# Antibody variants against a hotdog fold thioesterase from Alphaproteobacteria

Target sequence: MSRIADGRFPQPPMAGMLGFHLVEVGYGTALFEGVAGPAHLNALGGVHGGFALALVDSACGCAGHSTLAAGEAYTTVETKANLTRPIPTDGTPVQCTGTVVTRGRKLIVVEAKLTLPDGKVAAVGTSTLIVL

Starting antibody Fv, with heavy and light chains each numbered sequentially: VH: QVQLTESGPGLVAPSQSLSITCTVSGFSPTFFQDHWVRQPPGKGLEWLVVISGAGKQIYNSALKSRLSISKDNSKSQVFLKMNSLQTDDTAMYYCARRYLAMYWGQGTTLTVSS VL: DIELTQSPATLSVTPGDSVSLSCRASQSIHNYLHWYQQKSHESPRLLIKYAEYLNSGIPSRFSGSGSGTDFTLSINSVETEDFGMYFCQQRYSLPDTFGGGTKLEIK

Folding the sequences together gives this model.
């Protein structure tokens, strides 16, 4: 698999399908970038909330994963997002950063922000991960 | 309005060192990547180095032994240093900041000549 | 690093001609490919983002297509202001690498 140390990142397999990709990973941080298109619309013509929630979940999971020691595994217990602004569908990208807040022995608490090009927040979220 | 401005020496003799400062204004996001890119006369763009949002430095492997990058967040400045200059280091030097878009400076010309 | 190969290196055309410029990636970059125009003594100007989305303020005679490894920039009816250099950039994986460029020049 690719290694974080040489600046290359393994893409989560689902990310390309969902319209976003992993840009960078640091210790306890992760950055995803995505663009919503016609395939992301709900029946009312807005971007489906699942796009934002998947970004939050992915950013939080990857950020938490980056703090694991060799041989440790994790699973997500909860991911939550509050959608605060519409996401564009005109090719305007969004950025989602995940940052570990607490890295305990068994629990990892992670927060995420989804931001627009002007820096305004379109979603905020949290995730709780369990070390296995 | 985001502005990036490069400031450098203009003319330098071979074997000397280059120091260029990029000053950024009008930028509010807090997680972004800073790049240095050069363009020799009549040629394409050559990336040199990036500081990632997490603070990791990634250098062009062909130039790594001669390059360093640093920054001062309190002054919104990014610094490029390049040692052992030769005439083929003559180029336009750009700083660029990535936050979804790529925000480019105007560039500063470096001429390496005796 | 992901290499981008642009072809042709030079296109000589008359205003009014339509042209296509190619960019090929050394591995799949999905749609994370952007196109820039650069005129003499200026910094690069973004034309197309994410392979196909026209950047704000760019004339509709510019369009982009492709995904994966093969990408095309098209200019319908070239105008005199369009002559200059064109670069592709991948933003799939750091570092954000560039193609070698295509020079569009008057015949």

All structures here were computed, and every change in binding is a prediction rather than a measurement.

## The light-chain loops and heavy CDR-H1

The first variant combined light Y50F and light L94Y, and the modelled interface deteriorated sharply. In CDR-L2, light Tyr50 had hydrogen-bonded to the target's Glu33 and rested against Val35 and Pro93, while light Leu94 in CDR-L3 had only grazed Val23 and Glu24. The variant could not be placed reliably on the target, so its contacts were unknown. Phenylalanine lacks the hydroxyl for the Glu33 bond, and tyrosine may have been too bulky at light position 94, but neither explanation was tested alone. The starting design remained the parent sequence.

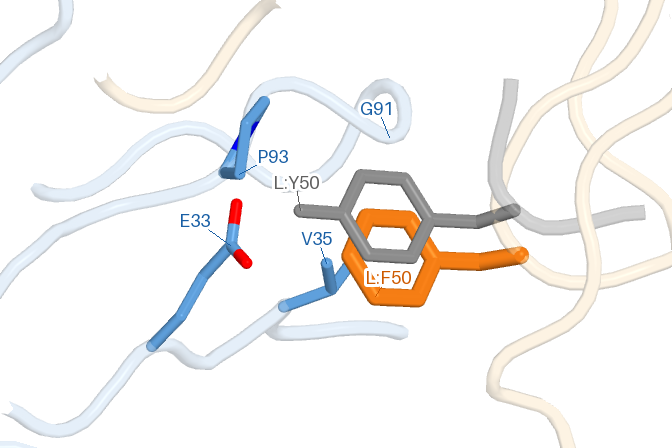
Light Y50F beside the target's Glu33, Val35, Gly91 and Pro93, with the old side chain gray, the new one orange and target residues blue. Each close-up shows one of several predicted models, with close polar atoms joined by dashes; the discussion ignores those that don't recur across predictions.

With heavy F31Y and light Y32F, the modelled interface improved. Heavy Tyr31 in CDR-H1 kept the old phenylalanine's packing on the target's Glu24 and Leu31 and added a hydrogen bond to Glu24, giving up contact with Thr97 and a backbone bond to Gln95. In CDR-L1, light Tyr32 had packed only on the target's His21, whereas phenylalanine also covered Gly19 and Phe20, perhaps because the ring could settle closer without its hydroxyl.

Elsewhere, heavy Ile58 and Tyr59 engaged the target's Gly7–Arg8 loop, while heavy Gln33 lost its bond to Glu24 and heavy Tyr99 let go of Thr115 and loosened from Gln95. Both replacements entered the parent sequence.

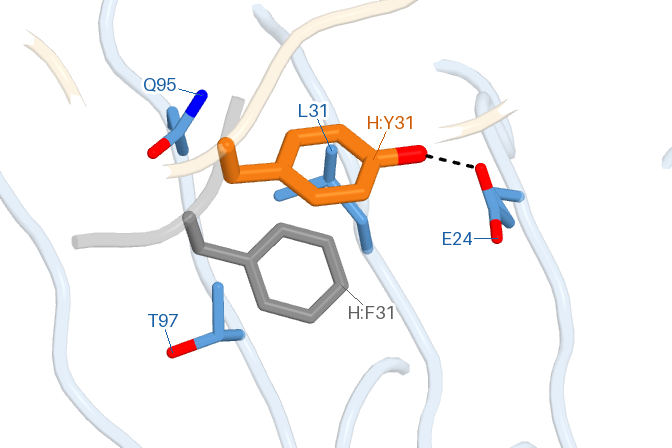
Heavy F31Y with the target's Glu24, Leu31, Gln95 and Thr97.

## Heavy CDR-H3 and CDR-H1

Pairing heavy L100M with light K49F made the modelled interface much worse. Heavy Leu100 in CDR-H3 had lain against the target's Glu33, Pro93, Gln95 and Pro117, and methionine traded Glu33 for Val94. At light framework position 49, phenylalanine touched the target's Gly91 just as lysine had. These small differences did not explain so large a decline, and the pair was dropped.

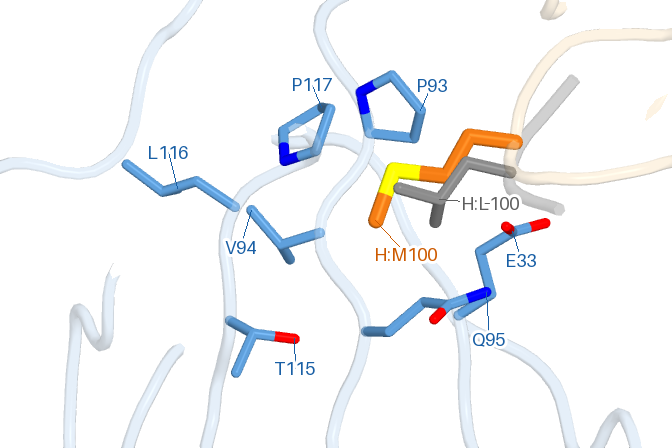
Heavy L100M among the target's Glu33, Pro93, Val94, Gln95, Leu116 and Pro117.

Heavy Y99N with light S93A left the modelled interface essentially unchanged. Heavy Tyr99 had by then been only brushing the target's Gln95, Leu116 and Pro117, and asparagine made no lasting contact. Light Ser93 had been similarly marginal near the target's Phe9 and Gln11, and alanine just reached Gln11. Both side chains seemed dispensable, although new packing of heavy Tyr31 on Val23 and heavy Lys56 on Val25 may have offset a small loss. The parent sequence was retained.

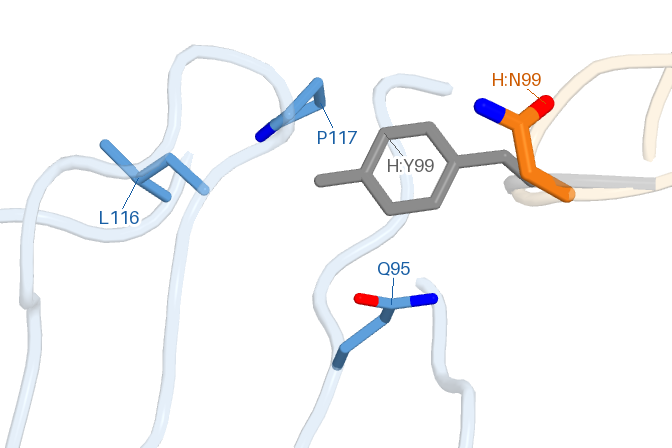
Heavy Y99N near the target's Gln95, Leu116 and Pro117.

A large deterioration of the modelled interface followed heavy Y31W and light R91I. Tryptophan kept heavy Tyr31's contact with the target's Leu31 but neither bonded to nor packed on Glu24. In CDR-L3, the backbone of light Arg91 had hydrogen-bonded to the target's His21, whereas isoleucine only skimmed Gln11 and His21.

The whole antibody also shifted. Light His30 lost its hold on the target's Gly16 and Met17, and light Phe32 left Gly19, with new contacts forming at Ala5, Pro13 and Gly16. Either the larger ring or the branched isoleucine could have disturbed the fit, and neither was kept.

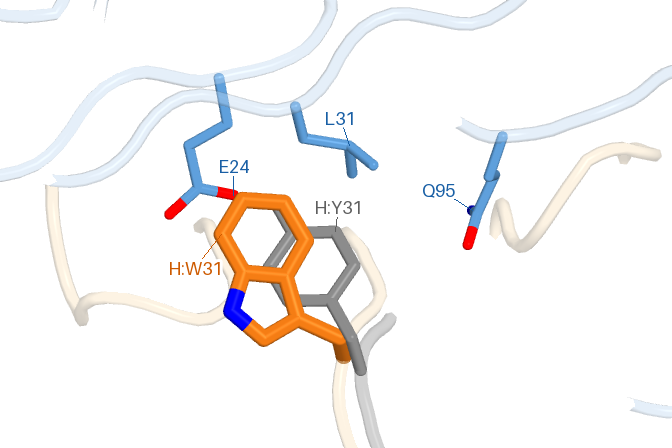
Heavy Y31W with the target's Glu24, Leu31 and Gln95.

The modelled interface improved when heavy A54N was combined with heavy L100F. In CDR-H2, heavy Ala54 had simply packed on the target's Glu24; asparagine did so too and added a hydrogen bond, as suits an amide beside a carboxylate. Heavy Phe100 gave up leucine's contact with Glu33 but spread across the target's Pro93, Val94, Gln95, Leu116 and Pro117. A broad, rigid ring plausibly suited this largely nonpolar patch, though its contribution could not be separated from the asparagine's. Both replacements were carried forward.

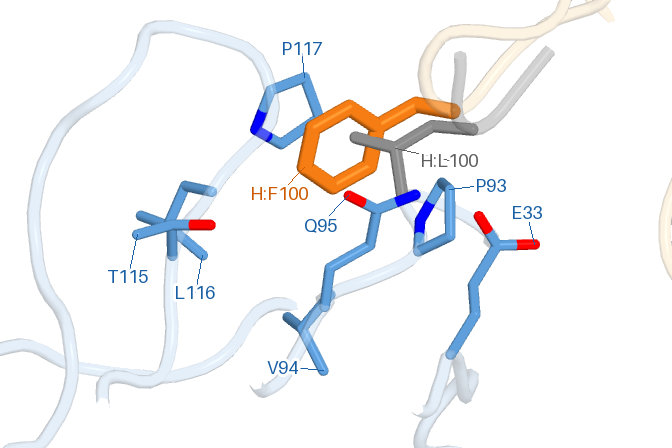
Heavy L100F against the target's Pro93, Val94, Gln95, Leu116 and Pro117.

## Around the target's Glu24 and the CDR2 loops

Heavy Y31F and heavy G53S made no appreciable difference to the modelled interface. Restoring phenylalanine at heavy position 31 removed a hydrogen bond to the target's Glu24 but preserved packing on Glu24 and Leu31. Heavy Ser53, like the glycine before it, hardly met Glu24. The hydroxyl of heavy Tyr31 therefore appeared optional in this background, and the parent sequence stood.

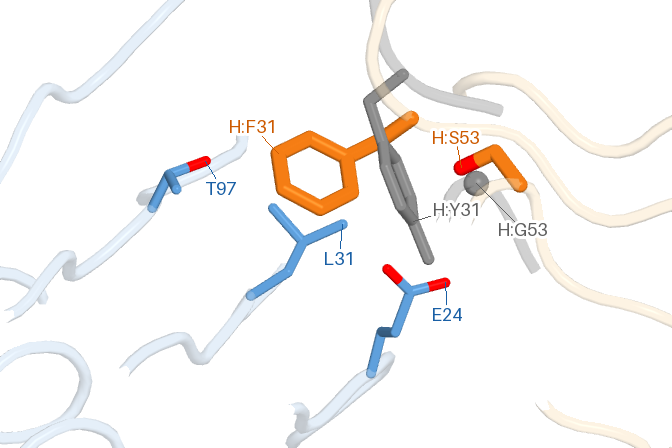
Heavy Y31F and heavy G53S near the target's Glu24, Leu31 and Thr97.

The modelled interface also held steady with heavy S52L and light Y92F. Leucine packed on the target's Glu24 without heavy Ser52's hydrogen bond, and heavy Asn54 lost its bond too, but heavy Gln33 regained one. This suggested that the donors around Glu24 could stand in for one another. Light Phe92 preserved tyrosine's packing and backbone bonds with the target's Gln11 and His21 and also reached Gly16, so the ring seemed to matter more than its hydroxyl. Neither replacement was adopted.

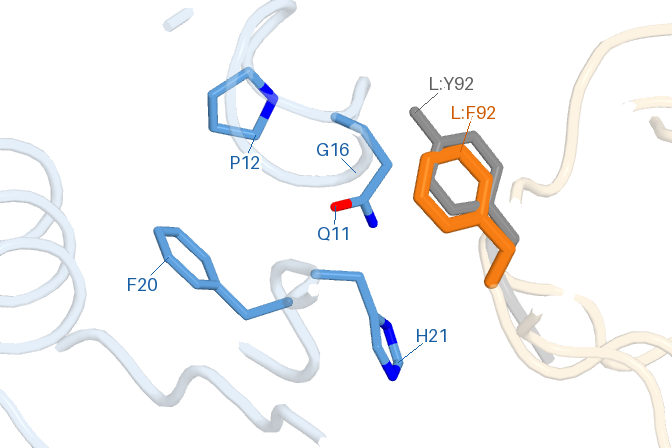
Light Y92F beside the target's Gln11, Pro12, Gly16, Phe20 and His21.

For heavy Y59H with light Y53F, the modelled interface was again about the same. Heavy position 59 bonded to the target's Arg8 through its backbone, which histidine could do equally well. Light Phe53 lay on the target's Asp90 and Gly91 as tyrosine had, apparently with no need for a hydroxyl. The parent sequence stayed as it was.

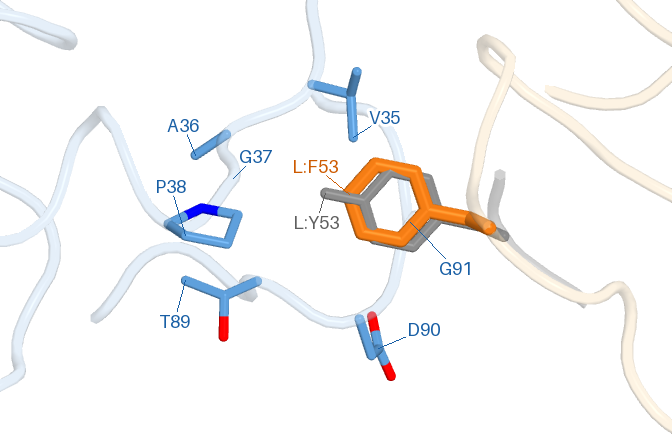
Light Y53F by the target's Thr89, Asp90 and Gly91.

## Around the target's His21 and Glu33

Light Y92E together with light P95E caused the modelled interface to deteriorate markedly. Light Glu92 kept the backbone bond to the target's Gln11 but lost the one to His21, along with the ring's packing on both residues. Light Glu95 formed a salt bridge with the target's Arg8, which proline had scarcely touched, yet this did not rescue the variant. Light His30 also released the target's Gly16 and Met17, and heavy Tyr31 stopped packing on Glu24. The pair was discarded.

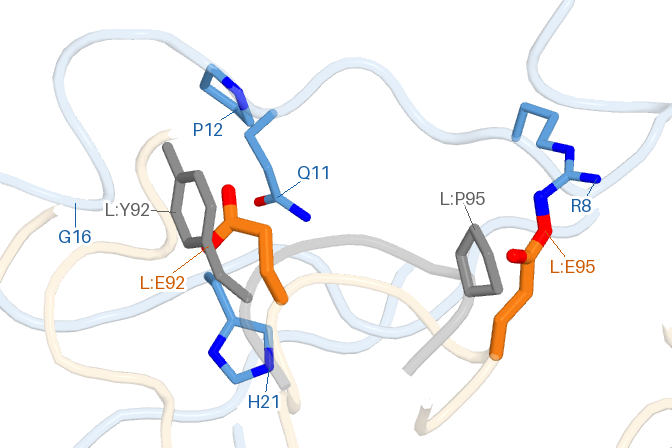
Light Y92E and light P95E with the target's Arg8, Gln11, Pro12, Gly16 and His21.

The variant carrying light F32Y and light Y53R had a far poorer modelled interface. In the parent sequence, light Phe32 had covered the target's Gly19, Phe20 and His21, and light Tyr53 had lain over Asp90 and Gly91. No dependable binding orientation emerged for the variant, so the cause remained uncertain. The restored hydroxyl or the exchange of a flat ring for a flexible, charged arginine could have been responsible, and both were set aside.

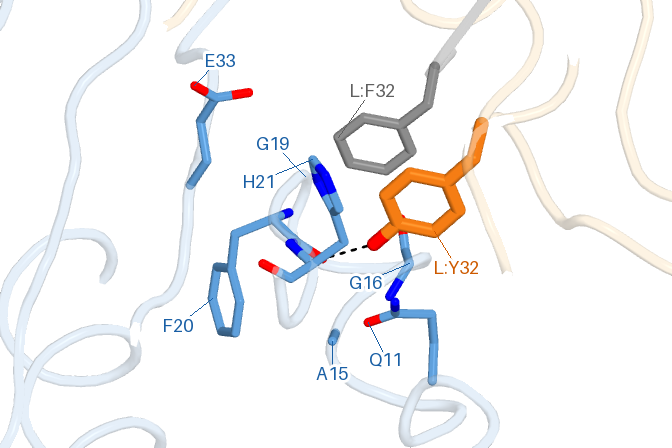
Light F32Y near the target's Gly16, Gly19, Phe20, His21 and Glu33.

Under light Y92Q and light S93A, the modelled interface deteriorated steeply. Like glutamate, light Gln92 retained only the backbone bond to the target's Gln11, and light His30 again lost Gly16 and Met17. Light Ala93 had no stable contact. New interactions of light Phe32 with the target's Gly16 and light Lys49 with Gly91 did not compensate. Because light S93A had been tolerated earlier and glutamine is uncharged, loss of the ring at light position 92 was the likeliest cause. The parent sequence was kept.

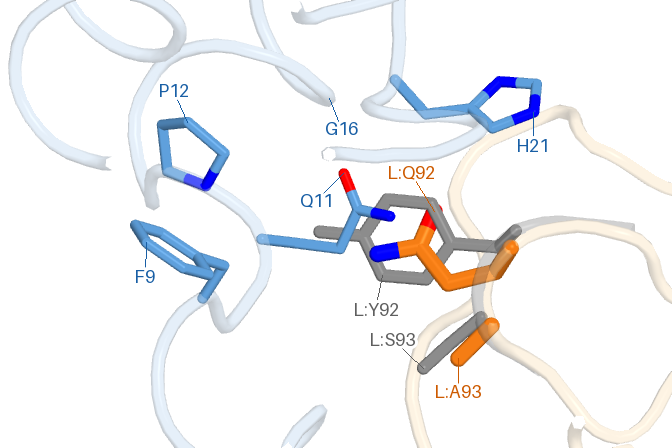
Light Y92Q and light S93A with the target's Phe9, Gln11, Pro12, Gly16 and His21.

Combining light F32Y with light P95R worsened the modelled interface greatly. Light Tyr32 hydrogen-bonded to the target's His21 and still packed on it, but no longer covered Gly19 and Phe20. Light Arg95 made only a glancing contact with the target's Asp6, and heavy Ile58 and Tyr59 lost the Gly7–Arg8 loop. Repulsion from the target's Arg8 may have contributed. However, these losses also undid contacts gained when light Phe32 first appeared, which hinted that phenylalanine was the better fit. Neither replacement was retained.

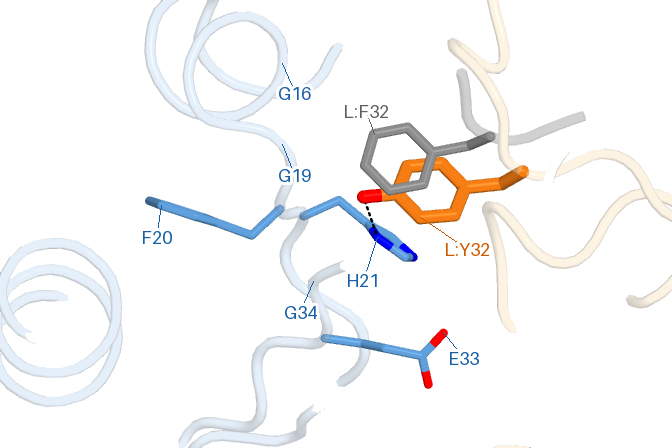
Light F32Y beside the target's Gly19, Phe20, His21 and Glu33.

Heavy R98F with light N31I improved the modelled interface. In CDR-H3, heavy Arg98 had formed a salt bridge with the target's Glu33 and a hydrogen bond to His21, while phenylalanine only lightly touched Val23, Glu33 and Gln95. Light Ile31 in CDR-L1 packed on the target's Val35, which asparagine had barely reached, and light Tyr50 gained packing on Glu33. Better nonpolar contact may have outweighed a salt bridge whose partners were costly to strip of water, but the two replacements were not tested separately. Both joined the parent sequence.

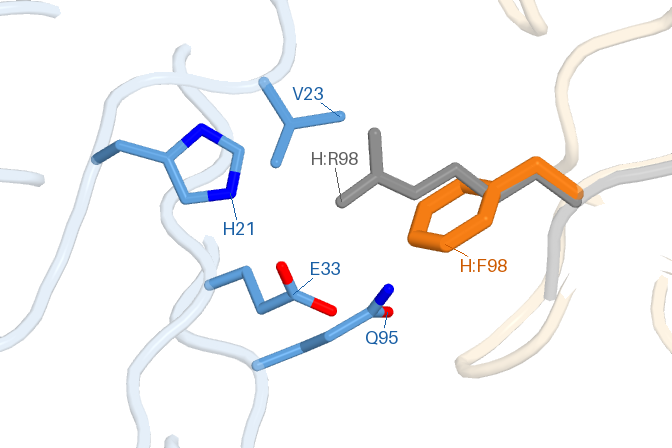
Heavy R98F with the target's His21, Val23, Glu33 and Gln95.

## The resulting interface

The best design carried heavy F31Y, A54N, R98F and L100F with light N31I and Y32F. Its modelled interface was confidently predicted and much improved over the start.

Final sequence: VH: QVQLTESGPGLVAPSQSLSITCTVSGFSPTYFQDHWVRQPPGKGLEWLVVISGNGKQIYNSALKSRLSISKDNSKSQVFLKMNSLQTDDTAMYYCARFYFAMYWGQGTTLTVSS VL: DIELTQSPATLSVTPGDSVSLSCRASQSIHIFLHWYQQKSHESPRLLIKYAEYLNSGIPSRFSGSGSGTDFTLSINSVETEDFGMYFCQQRYSLPDTFGGGTKLEIK

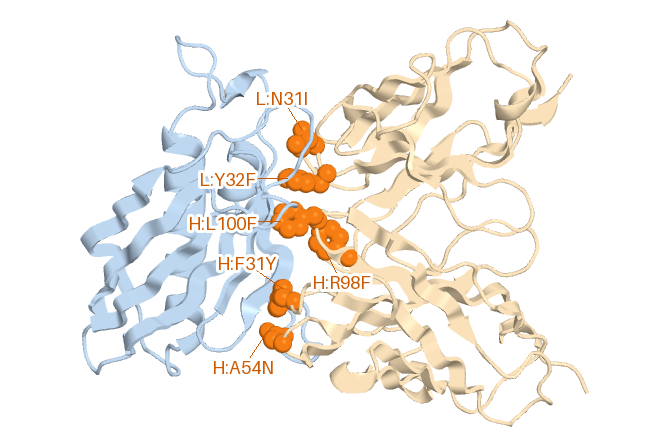
The final complex, with the target pale blue, the antibody pale orange and side chains that differ from the start as orange spheres.

Although every variant changed a pair of residues, the predictions consistently favored aromatic packing around the target's His21: phenylalanine at light position 32, also covering Gly19 and Phe20, and tyrosine or phenylalanine at light 92, also covering Gln11. They favored keeping the backbone bonds from light 91 and 92 to His21 and the bond from light His30 to Gly16.

At the target's Glu24, they favored tyrosine or phenylalanine at heavy 31, with hydrogen-bond donors nearby at heavy 33, 52 or 54. They also favored phenylalanine at heavy 100 on the patch formed by the target's Pro93, Val94, Gln95, Leu116 and Pro117, isoleucine at light 31 against Val35, light Tyr50 bonded to Glu33, and a ring at light 53 over Asp90 and Gly91.

The predictions argued most clearly against glutamate or glutamine at light 92 and a return to tyrosine at light 32. With less certainty about which replacement was responsible, they disfavored charges at light 95, arginine at light 53, isoleucine at light 91, phenylalanine at light 49 or 50, tyrosine at light 94, tryptophan at heavy 31 and methionine at heavy 100. Overall, they favored well-seated rings and nonpolar packing over extra salt bridges.